User: How does this antibody Fv sit on L-rhamnose mutarotase from Lachnoclostridium phytofermentans?

Target: MVRKAFKMQLFEGQAKEYEKRHNELWPEMKEMIHEYGGSNYTIFLDEETNVLYGYIELEDEEKWDKTAETEICKKWWAFMADIMETNPDNSPVSVSLKNVFHLD

Starting design: VH: QVQLVQSGAEVKKPGSSVKVSCKASGYEAKSVLISWVRQAPGQGLEYLGIIILNTGTPNYNEKFKGRVTITADKSTSTAYMELSSLRSEDTAVYYCARSDYKRYDGTDLSAVWGQGTMVTVSS VL: DVVMTQSPLSLPVTLGQPASISCRSSQSVISINGDNMLYWFQQRPGQSPRRLIYKASNRDSGVPDRFSGSGSGTDFTLKISRVEAEDVGVYYCMQSLRGPFTFGQGTKLEIK

Modelled complex:
Amino acid sequence: MVRKAFKMQLFEGQAKEYEKRHNELWPEMKEMIHEYGGSNYTIFLDEETNVLYGYIELEDEEKWDKTAETEICKKWWAFMADIMETNPDNSPVSVSLKNVFHLD
Amino acid sequence: QVQLVQSGAEVKKPGSSVKVSCKASGYEAKSVLISWVRQAPGQGLEYLGIIILNTGTPNYNEKFKGRVTITADKSTSTAYMELSSLRSEDTAVYYCARSDYKRYDGTDLSAVWGQGTMVTVSS
Amino acid sequence: DVVMTQSPLSLPVTLGQPASISCRSSQSVISINGDNMLYWFQQRPGQSPRRLIYKASNRDSGVPDRFSGSGSGTDFTLKISRVEAEDVGVYYCMQSLRGPFTFGQGTKLEIK
């Protein structure tokens, strides 16, 4: 079990749209996330900065990294790209956060 | 040395399409991003879209979405830009530009530009 | 769209004198990773554009050290410490933080 946290940038004025798109998460995206060993995926928004803080638990990082090759992930990225900072392949620009404490 | 060579000038009628090629020489087309930019006579630069040659994944300027198609042929290290439903205001020099691309650390827009392709749209 | 505004649009300069070109973006171009996604290009008469500066302040290979970029967020400057005859042309800034990538209007540098 690997615990990962990261931050991404939402564009100004897009908080409600971001929440809406995730409330309507495509069933195939949910299935892909679980198939590739992801769980407890939570995203927080700092409304003052529009920074998104993601947390996910992974069975295996190498397996999870293969999600980027799936067609459903590429479609989801393209769908989200108009409201957040992305790389040229539409993946979110993300900065990893250091794990400094965990309590069971 | 990396060099981008574009296809030759084109004269087109309104309503038709044009397809401009951009061939990269002097390197393999892996982890490379090709941008398309145009410049109308006496005007500034305008971005059309971008493609990652390795994956064939394009990203378009919304202004041109539905009229522009950007594709790549990895085997020949060639990118293509096709603009449809041409209008007189599409008269411009069309440039391709190359950047090195790394998926997670951002991509710099290219220091290498093609020679440009003049496309003239007139009746 | 992120609007990039350059000033001046026309810049006559005496040979050997400094030149300074301003670029202002309608919103911050700082990536979550800390980089300023801001670029400078030079287009000499009759030629293709050439990249001079990437990520606000990094000089491209082969670009003379009389060119420098500075600034952060929304406010950026390209400086030429001593203008030479070969510097004649149009200079563009461009942002790549948010699609579509957008250019400034251009600054035409001329020798007086």

Reply: All structures and binding changes here are predictions, not measurements. Binder residues are marked HC (heavy chain) or LC (light chain), numbered sequentially along each; unmarked residues are the target's.

HC Leu33 and HC Tyr101 rest on Pro88, HC Ile52 meets Asp89, and HC Asn59 hydrogen-bonds to Asn90. LC Ile32 nestles among Lys7, Met8, Gln9, Val51, Val93 and Val95. Its backbone and LC Ser31 hydrogen-bond to Glu85, which LC Leu97 also touches. LC Arg98 lies against Phe11. This is the initial baseline.

User: What happens with HC Gly106 to Asn and LC Ile32 to Asn?

Reply: The variant ranks far lower. HC Gly106 has no steady contact, whereas LC Ile32 fills a partly hydrophobic patch that probably suits polar asparagine poorly. The new pose is too uncertain to confirm this.

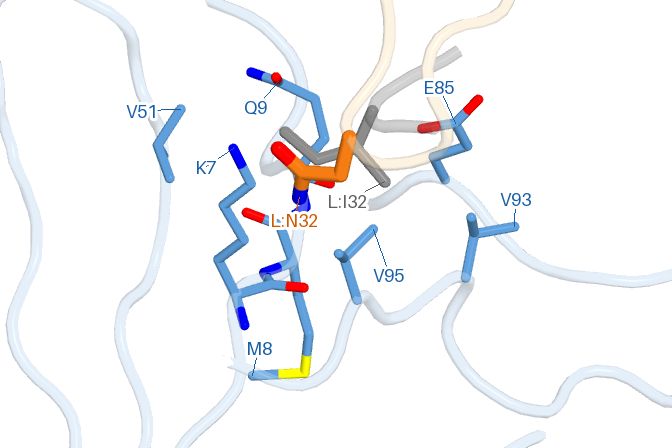
LC Ile32 to Asn, old side chain gray and new orange, with target residues including Met8, Val51 and Val93 in blue. In every panel, a dashed line is a polar contact in that particular model; the text goes by what most predictions agree on, which may be fewer bonds.

User: And HC Tyr101 to Ile, HC Thr107 to Ile and LC Ser31 to Met?

Reply: These are predicted to impair binding severely. They remove the ring on Pro88 and the hydroxyl beside Glu85, while HC Thr107 has no steady contact to lose. Either loss could matter, but no reliable pose emerges.

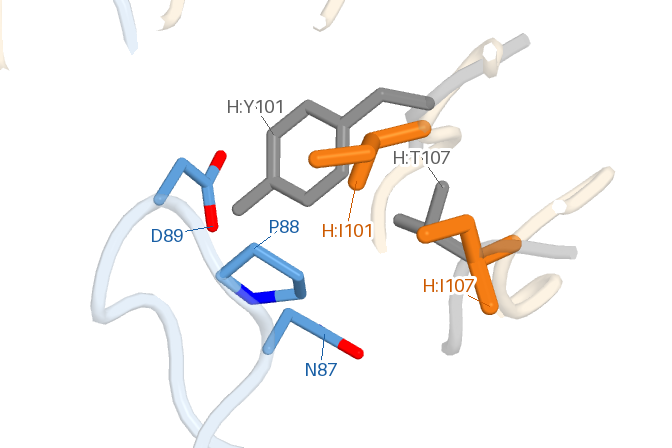
HC Tyr101 to Ile and HC Thr107 to Ile near Asn87, Pro88 and Asp89, with the old binder overlaid on the new pose.

User: What about HC Ile52 to Leu, LC Ser31 to Ala and LC Leu97 to Ile?

Reply: This variant ranks far lower. Alanine cannot make serine's side-chain hydrogen bond to Glu85, and the other mutations alter branching against Asp89 and Glu85. Without a dependable pose, the cause stays open.

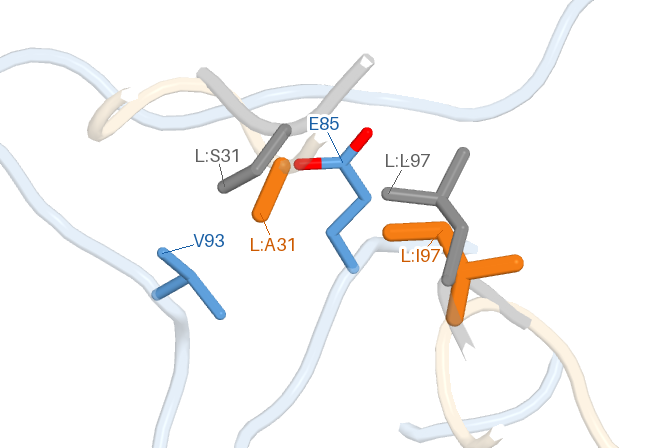
LC Ser31 to Ala and LC Leu97 to Ile, with Glu85 and Val93.

User: How do HC Asn54 to Asp, HC Asp108 to Glu and LC Phe101 to Tyr fare?

Reply: They are predicted to improve binding, and all enter the baseline. None of these positions steadily touches the target before or after, so contacts do not explain the gain.

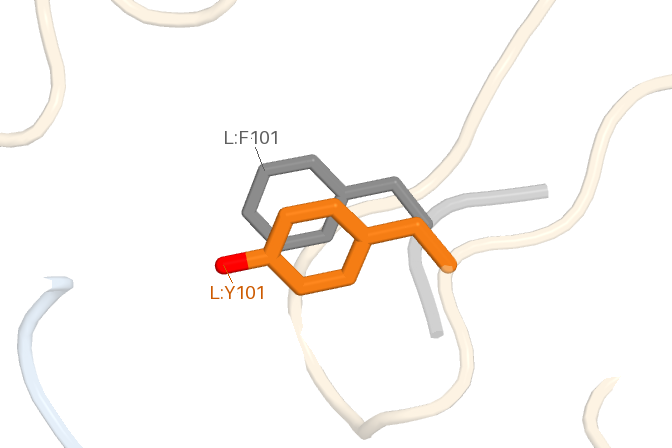
LC Phe101 to Tyr, with no target residue close enough to draw.

User: What of HC Thr55 to Val, HC Tyr101 to Phe and LC Met37 to Leu?

Reply: The combination ranks lower. HC Val55 replaces packing on Lys74 with a backbone hydrogen bond, HC Phe101 keeps Pro88 and Asp89 and adds Asn87, and LC Leu37 grazes Glu85. LC Ile32 loses Val95, but no clear cause stands out.

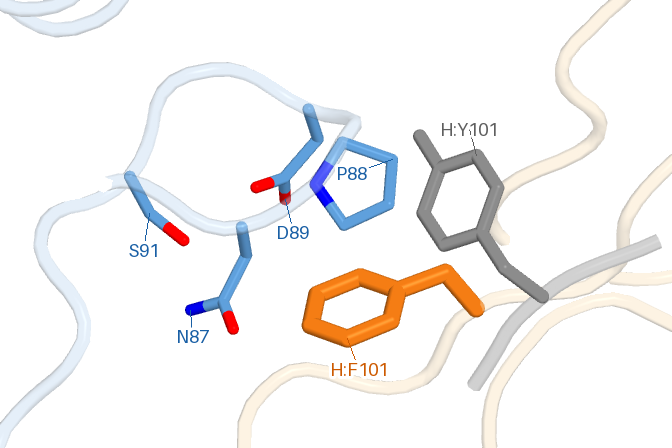
HC Tyr101 to Phe beside Asn87, Pro88, Asp89 and Ser91.

User: And HC Asp105 to Thr with LC Gly99 to Arg?

Reply: The pair is predicted to boost binding and joins the baseline. Neither original residue has a steady contact. LC Arg99 now hydrogen-bonds to Thr86, Asn90 and the Asn87 backbone, while HC Thr105 brushes Asn87 and HC Tyr104 settles against Trp77 and Ser91. Arginine's reach and hydrogen-bond donors plausibly suit this polar loop, though its contribution is not isolated.

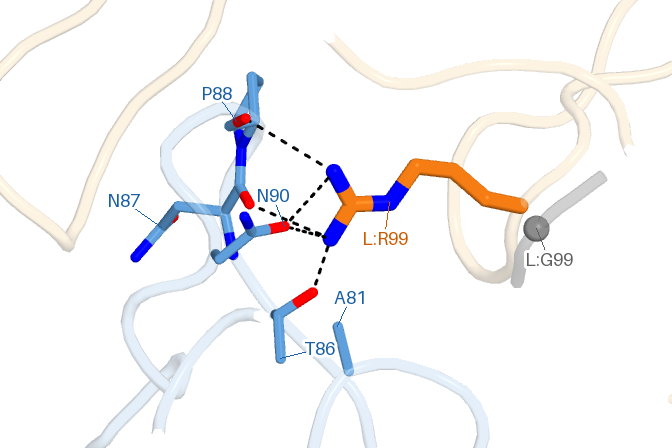
LC Gly99 to Arg near Thr86, Asn87 and Asn90.

User: What follows from HC Leu33 to Val, HC Asn59 to Thr and LC Ser31 to Arg?

Reply: They are predicted to diminish binding. HC Val33 still meets Pro88, and HC Thr59 remains marginal at Asn90. LC Arg31 reaches Asn87 and Val93 but gives up the Glu85 hydrogen bond, perhaps a poor exchange.

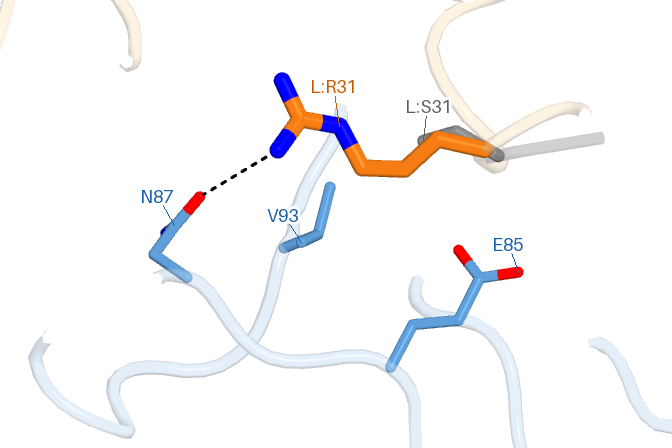
LC Ser31 to Arg with Glu85, Asn87 and Val93.

User: How about HC Ile52 to Tyr, HC Tyr104 to Glu and LC Ser31 to Lys?

Reply: This set is predicted to be very damaging. HC Tyr52 retains Asp89, but HC Glu104 loses the ring's contacts with Trp77 and Ser91. LC Lys31 lies against Val93 instead of bonding to Glu85, suggesting that opposite charge cannot substitute for serine's fit.

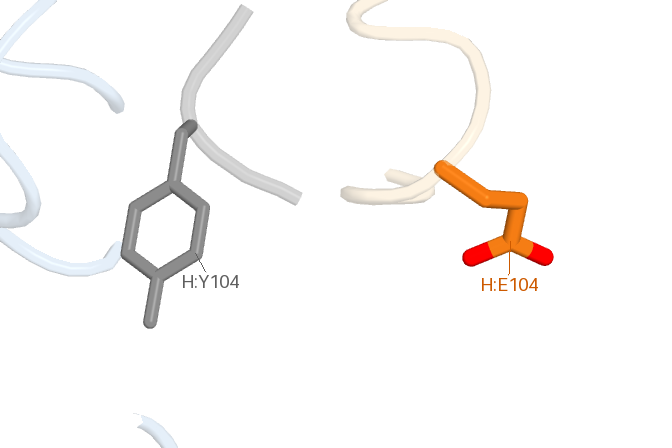
HC Tyr104 to Glu, with the old binder overlaid on the new pose and no target residue near enough to draw.

User: And HC Ile52 to His, HC Tyr104 to His and LC Arg98 to Leu?

Reply: The variant ranks lower. HC His52 keeps Asp89 and LC Leu98 keeps Phe11, but HC His104 leaves Trp77 and Ser91. The pose shifts, and LC Arg99 loses its bond to the Asn87 backbone, so the cost may be spread across the interface.

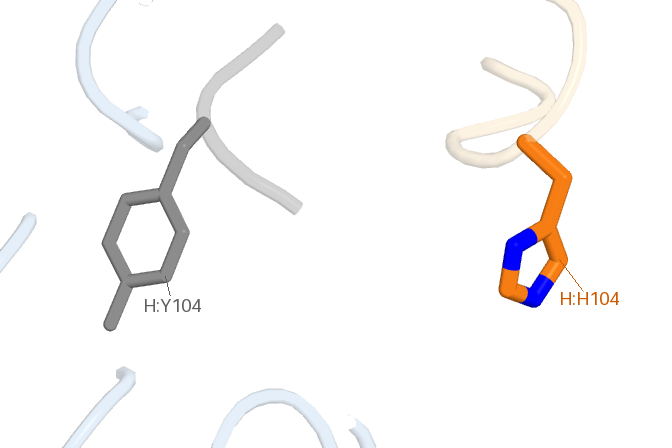
HC Tyr104 to His, with the old binder overlaid on the new pose and no target residue within drawing range.

User: What do HC Ser99 to Leu, LC Val29 to Leu and LC Met37 to Arg do?

Reply: This variant ranks slightly higher and becomes the baseline. None of the replaced residues has a steady contact. Now HC Leu99 rests on Pro88's nonpolar ring and LC Arg37 hydrogen-bonds to the Thr86 backbone, while LC Leu29 stays clear. HC Asp54 gains a salt bridge to Lys74. However, HC Tyr104 loses Ser91 and HC Thr107 loses Pro88, possibly limiting the gain.

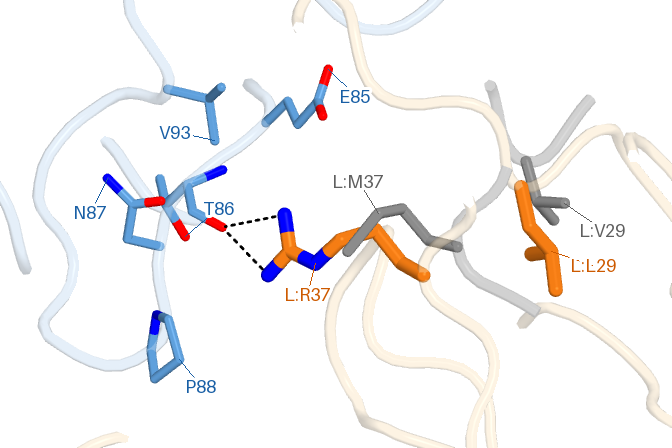
LC Met37 to Arg and LC Val29 to Leu, with Glu85 through Pro88 and Val93.

User: What about HC Thr57 to Val and LC Leu97 to Ile?

Reply: They are predicted to impair binding. As before, one position skims Ala78 and Asn90 and the other meets Glu85. HC Tyr101 even gains hydrogen bonding to Asp89, so the contacts leave the decline unexplained.

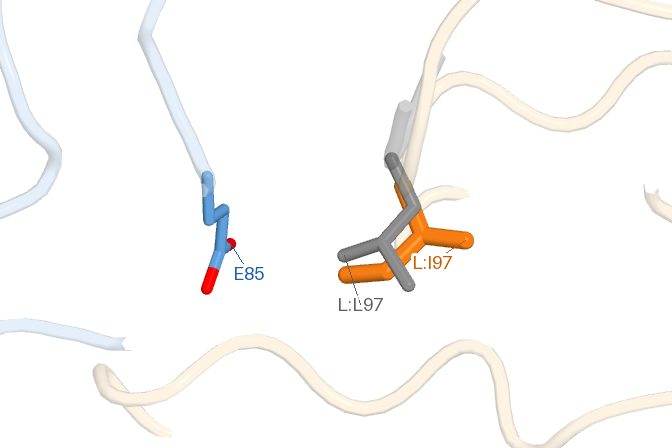
LC Leu97 to Ile beside Glu85.

User: Suppose HC Thr55 to Val accompanies HC Thr57 to Val and LC Leu97 to Ile?

Reply: Together they are predicted to be tolerated, ranking about level with the baseline, which stays. HC Val55 touches Glu71 as well as Lys74, and HC Val57 settles on Lys75 and Ala78, though HC Ile52 loses Asp89. The added valine appears to offset the other mutations in this setting, perhaps through broader packing.

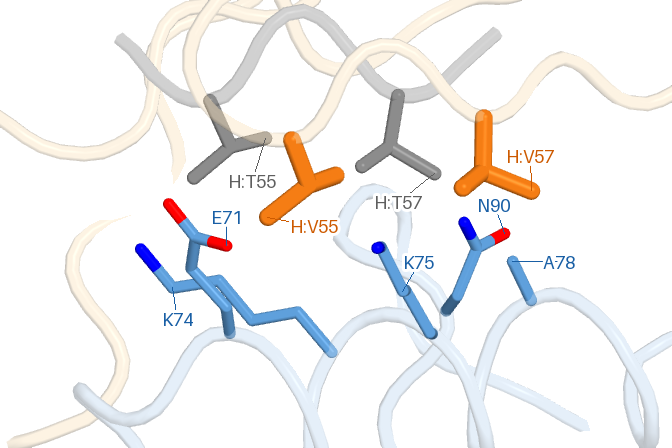
HC Thr55 to Val and HC Thr57 to Val near Glu71, Lys74, Lys75 and Ala78.

User: And HC Arg103 to Ile, HC Gly106 to Asn and LC Leu97 to Ile?

Reply: That variant ranks lower. HC Ile103 gives up arginine's contact with Trp77 and only grazes Asp89, HC Asn106 finds no steady partner, and LC Ile97 keeps Glu85. HC Tyr101 comes off Pro88 and Asp89, suggesting that its loop sits less well.

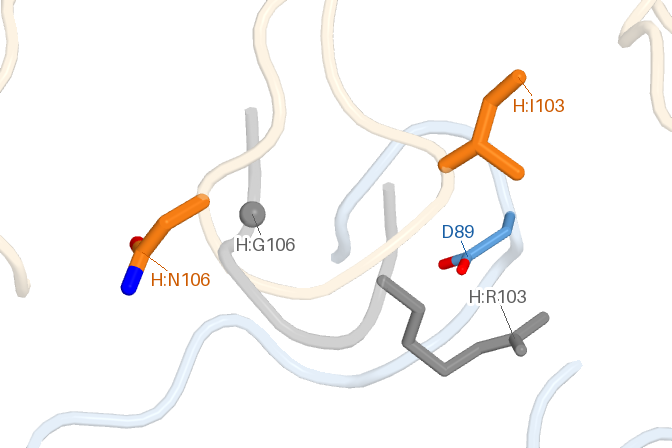
HC Arg103 to Ile and HC Gly106 to Asn with Asp89, the old binder overlaid on the new pose.

User: How does HC Thr55 to His with LC Ile32 to Val fare?

Reply: The pair is predicted to diminish binding. HC His55 still touches Lys74, but the neighboring HC Asp54 salt bridge disappears. The shorter LC Val32 keeps the backbone bond to Glu85 yet misses Val51, so it may underfill the patch. Either mutation could be responsible.

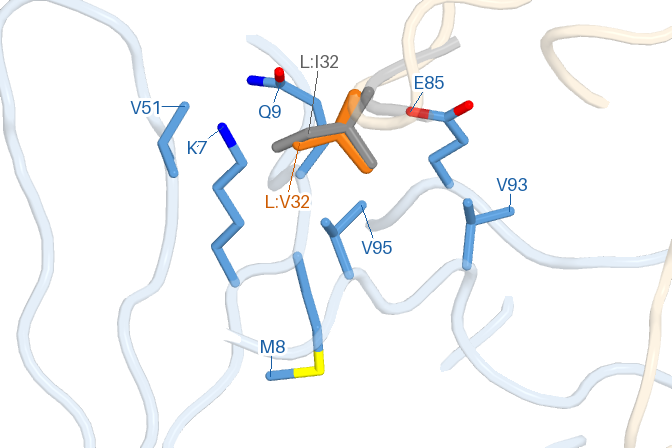
LC Ile32 to Val with Lys7, Met8, Gln9, Val51, Glu85, Val93 and Val95.

User: What about HC Ile52 to Tyr, HC Thr55 to Glu and LC Leu97 to Met?

Reply: These are predicted to be damaging. HC Tyr52 meets Lys74 instead of Asp89, and LC Met97 stays on Glu85. HC Glu55 forms a salt bridge with Lys74 while HC Asp54 loses its own, so the extra acid seems merely to relocate an interaction.

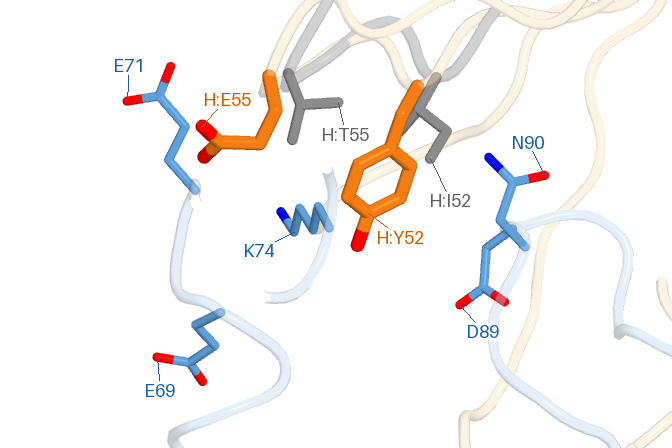
HC Thr55 to Glu and HC Ile52 to Tyr near Glu71, Lys74 and Asp89.

User: Which design ranks highest overall?

Reply: The one carrying HC Asp54, HC Leu99, HC Thr105, HC Glu108, LC Leu29, LC Arg37, LC Arg99 and LC Tyr101. It ranks far higher than the start, with a confidently predicted interface.

Final design: VH: QVQLVQSGAEVKKPGSSVKVSCKASGYEAKSVLISWVRQAPGQGLEYLGIIILDTGTPNYNEKFKGRVTITADKSTSTAYMELSSLRSEDTAVYYCARLDYKRYTGTELSAVWGQGTMVTVSS VL: DVVMTQSPLSLPVTLGQPASISCRSSQSLISINGDNRLYWFQQRPGQSPRRLIYKASNRDSGVPDRFSGSGSGTDFTLKISRVEAEDVGVYYCMQSLRRPYTFGQGTKLEIK

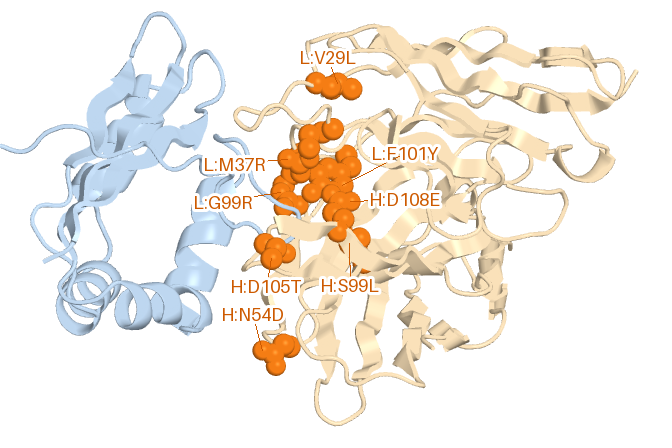
The whole final complex, target pale blue and binder pale orange, with side chains that differ from the start as orange spheres.

User: What does this target want from a binder?

Reply: The predictions favor surrounding the loop from Glu85 to Asn90. Hydrophobic or aromatic side chains cover Pro88 and Asp89: HC Leu33, HC Ile52, HC Leu99 and HC Tyr101. Long hydrogen-bond donors, LC Arg37 and LC Arg99, reach the loop's backbone, while small, polar LC Ser31 and nonpolar LC Leu97 meet Glu85. Alongside, LC Ile32 fills the patch around Val51, HC Asp54 pairs with Lys74, and HC Arg103 and LC Arg98 lie against Trp77 and Phe11 respectively.

They disfavor replacing LC Ser31 or HC Ile52, making LC Ile32 smaller or polar, giving up contact with Trp77, and adding a competing acid near Lys74. Because every variant combines mutations, these preferences for individual positions remain inferences.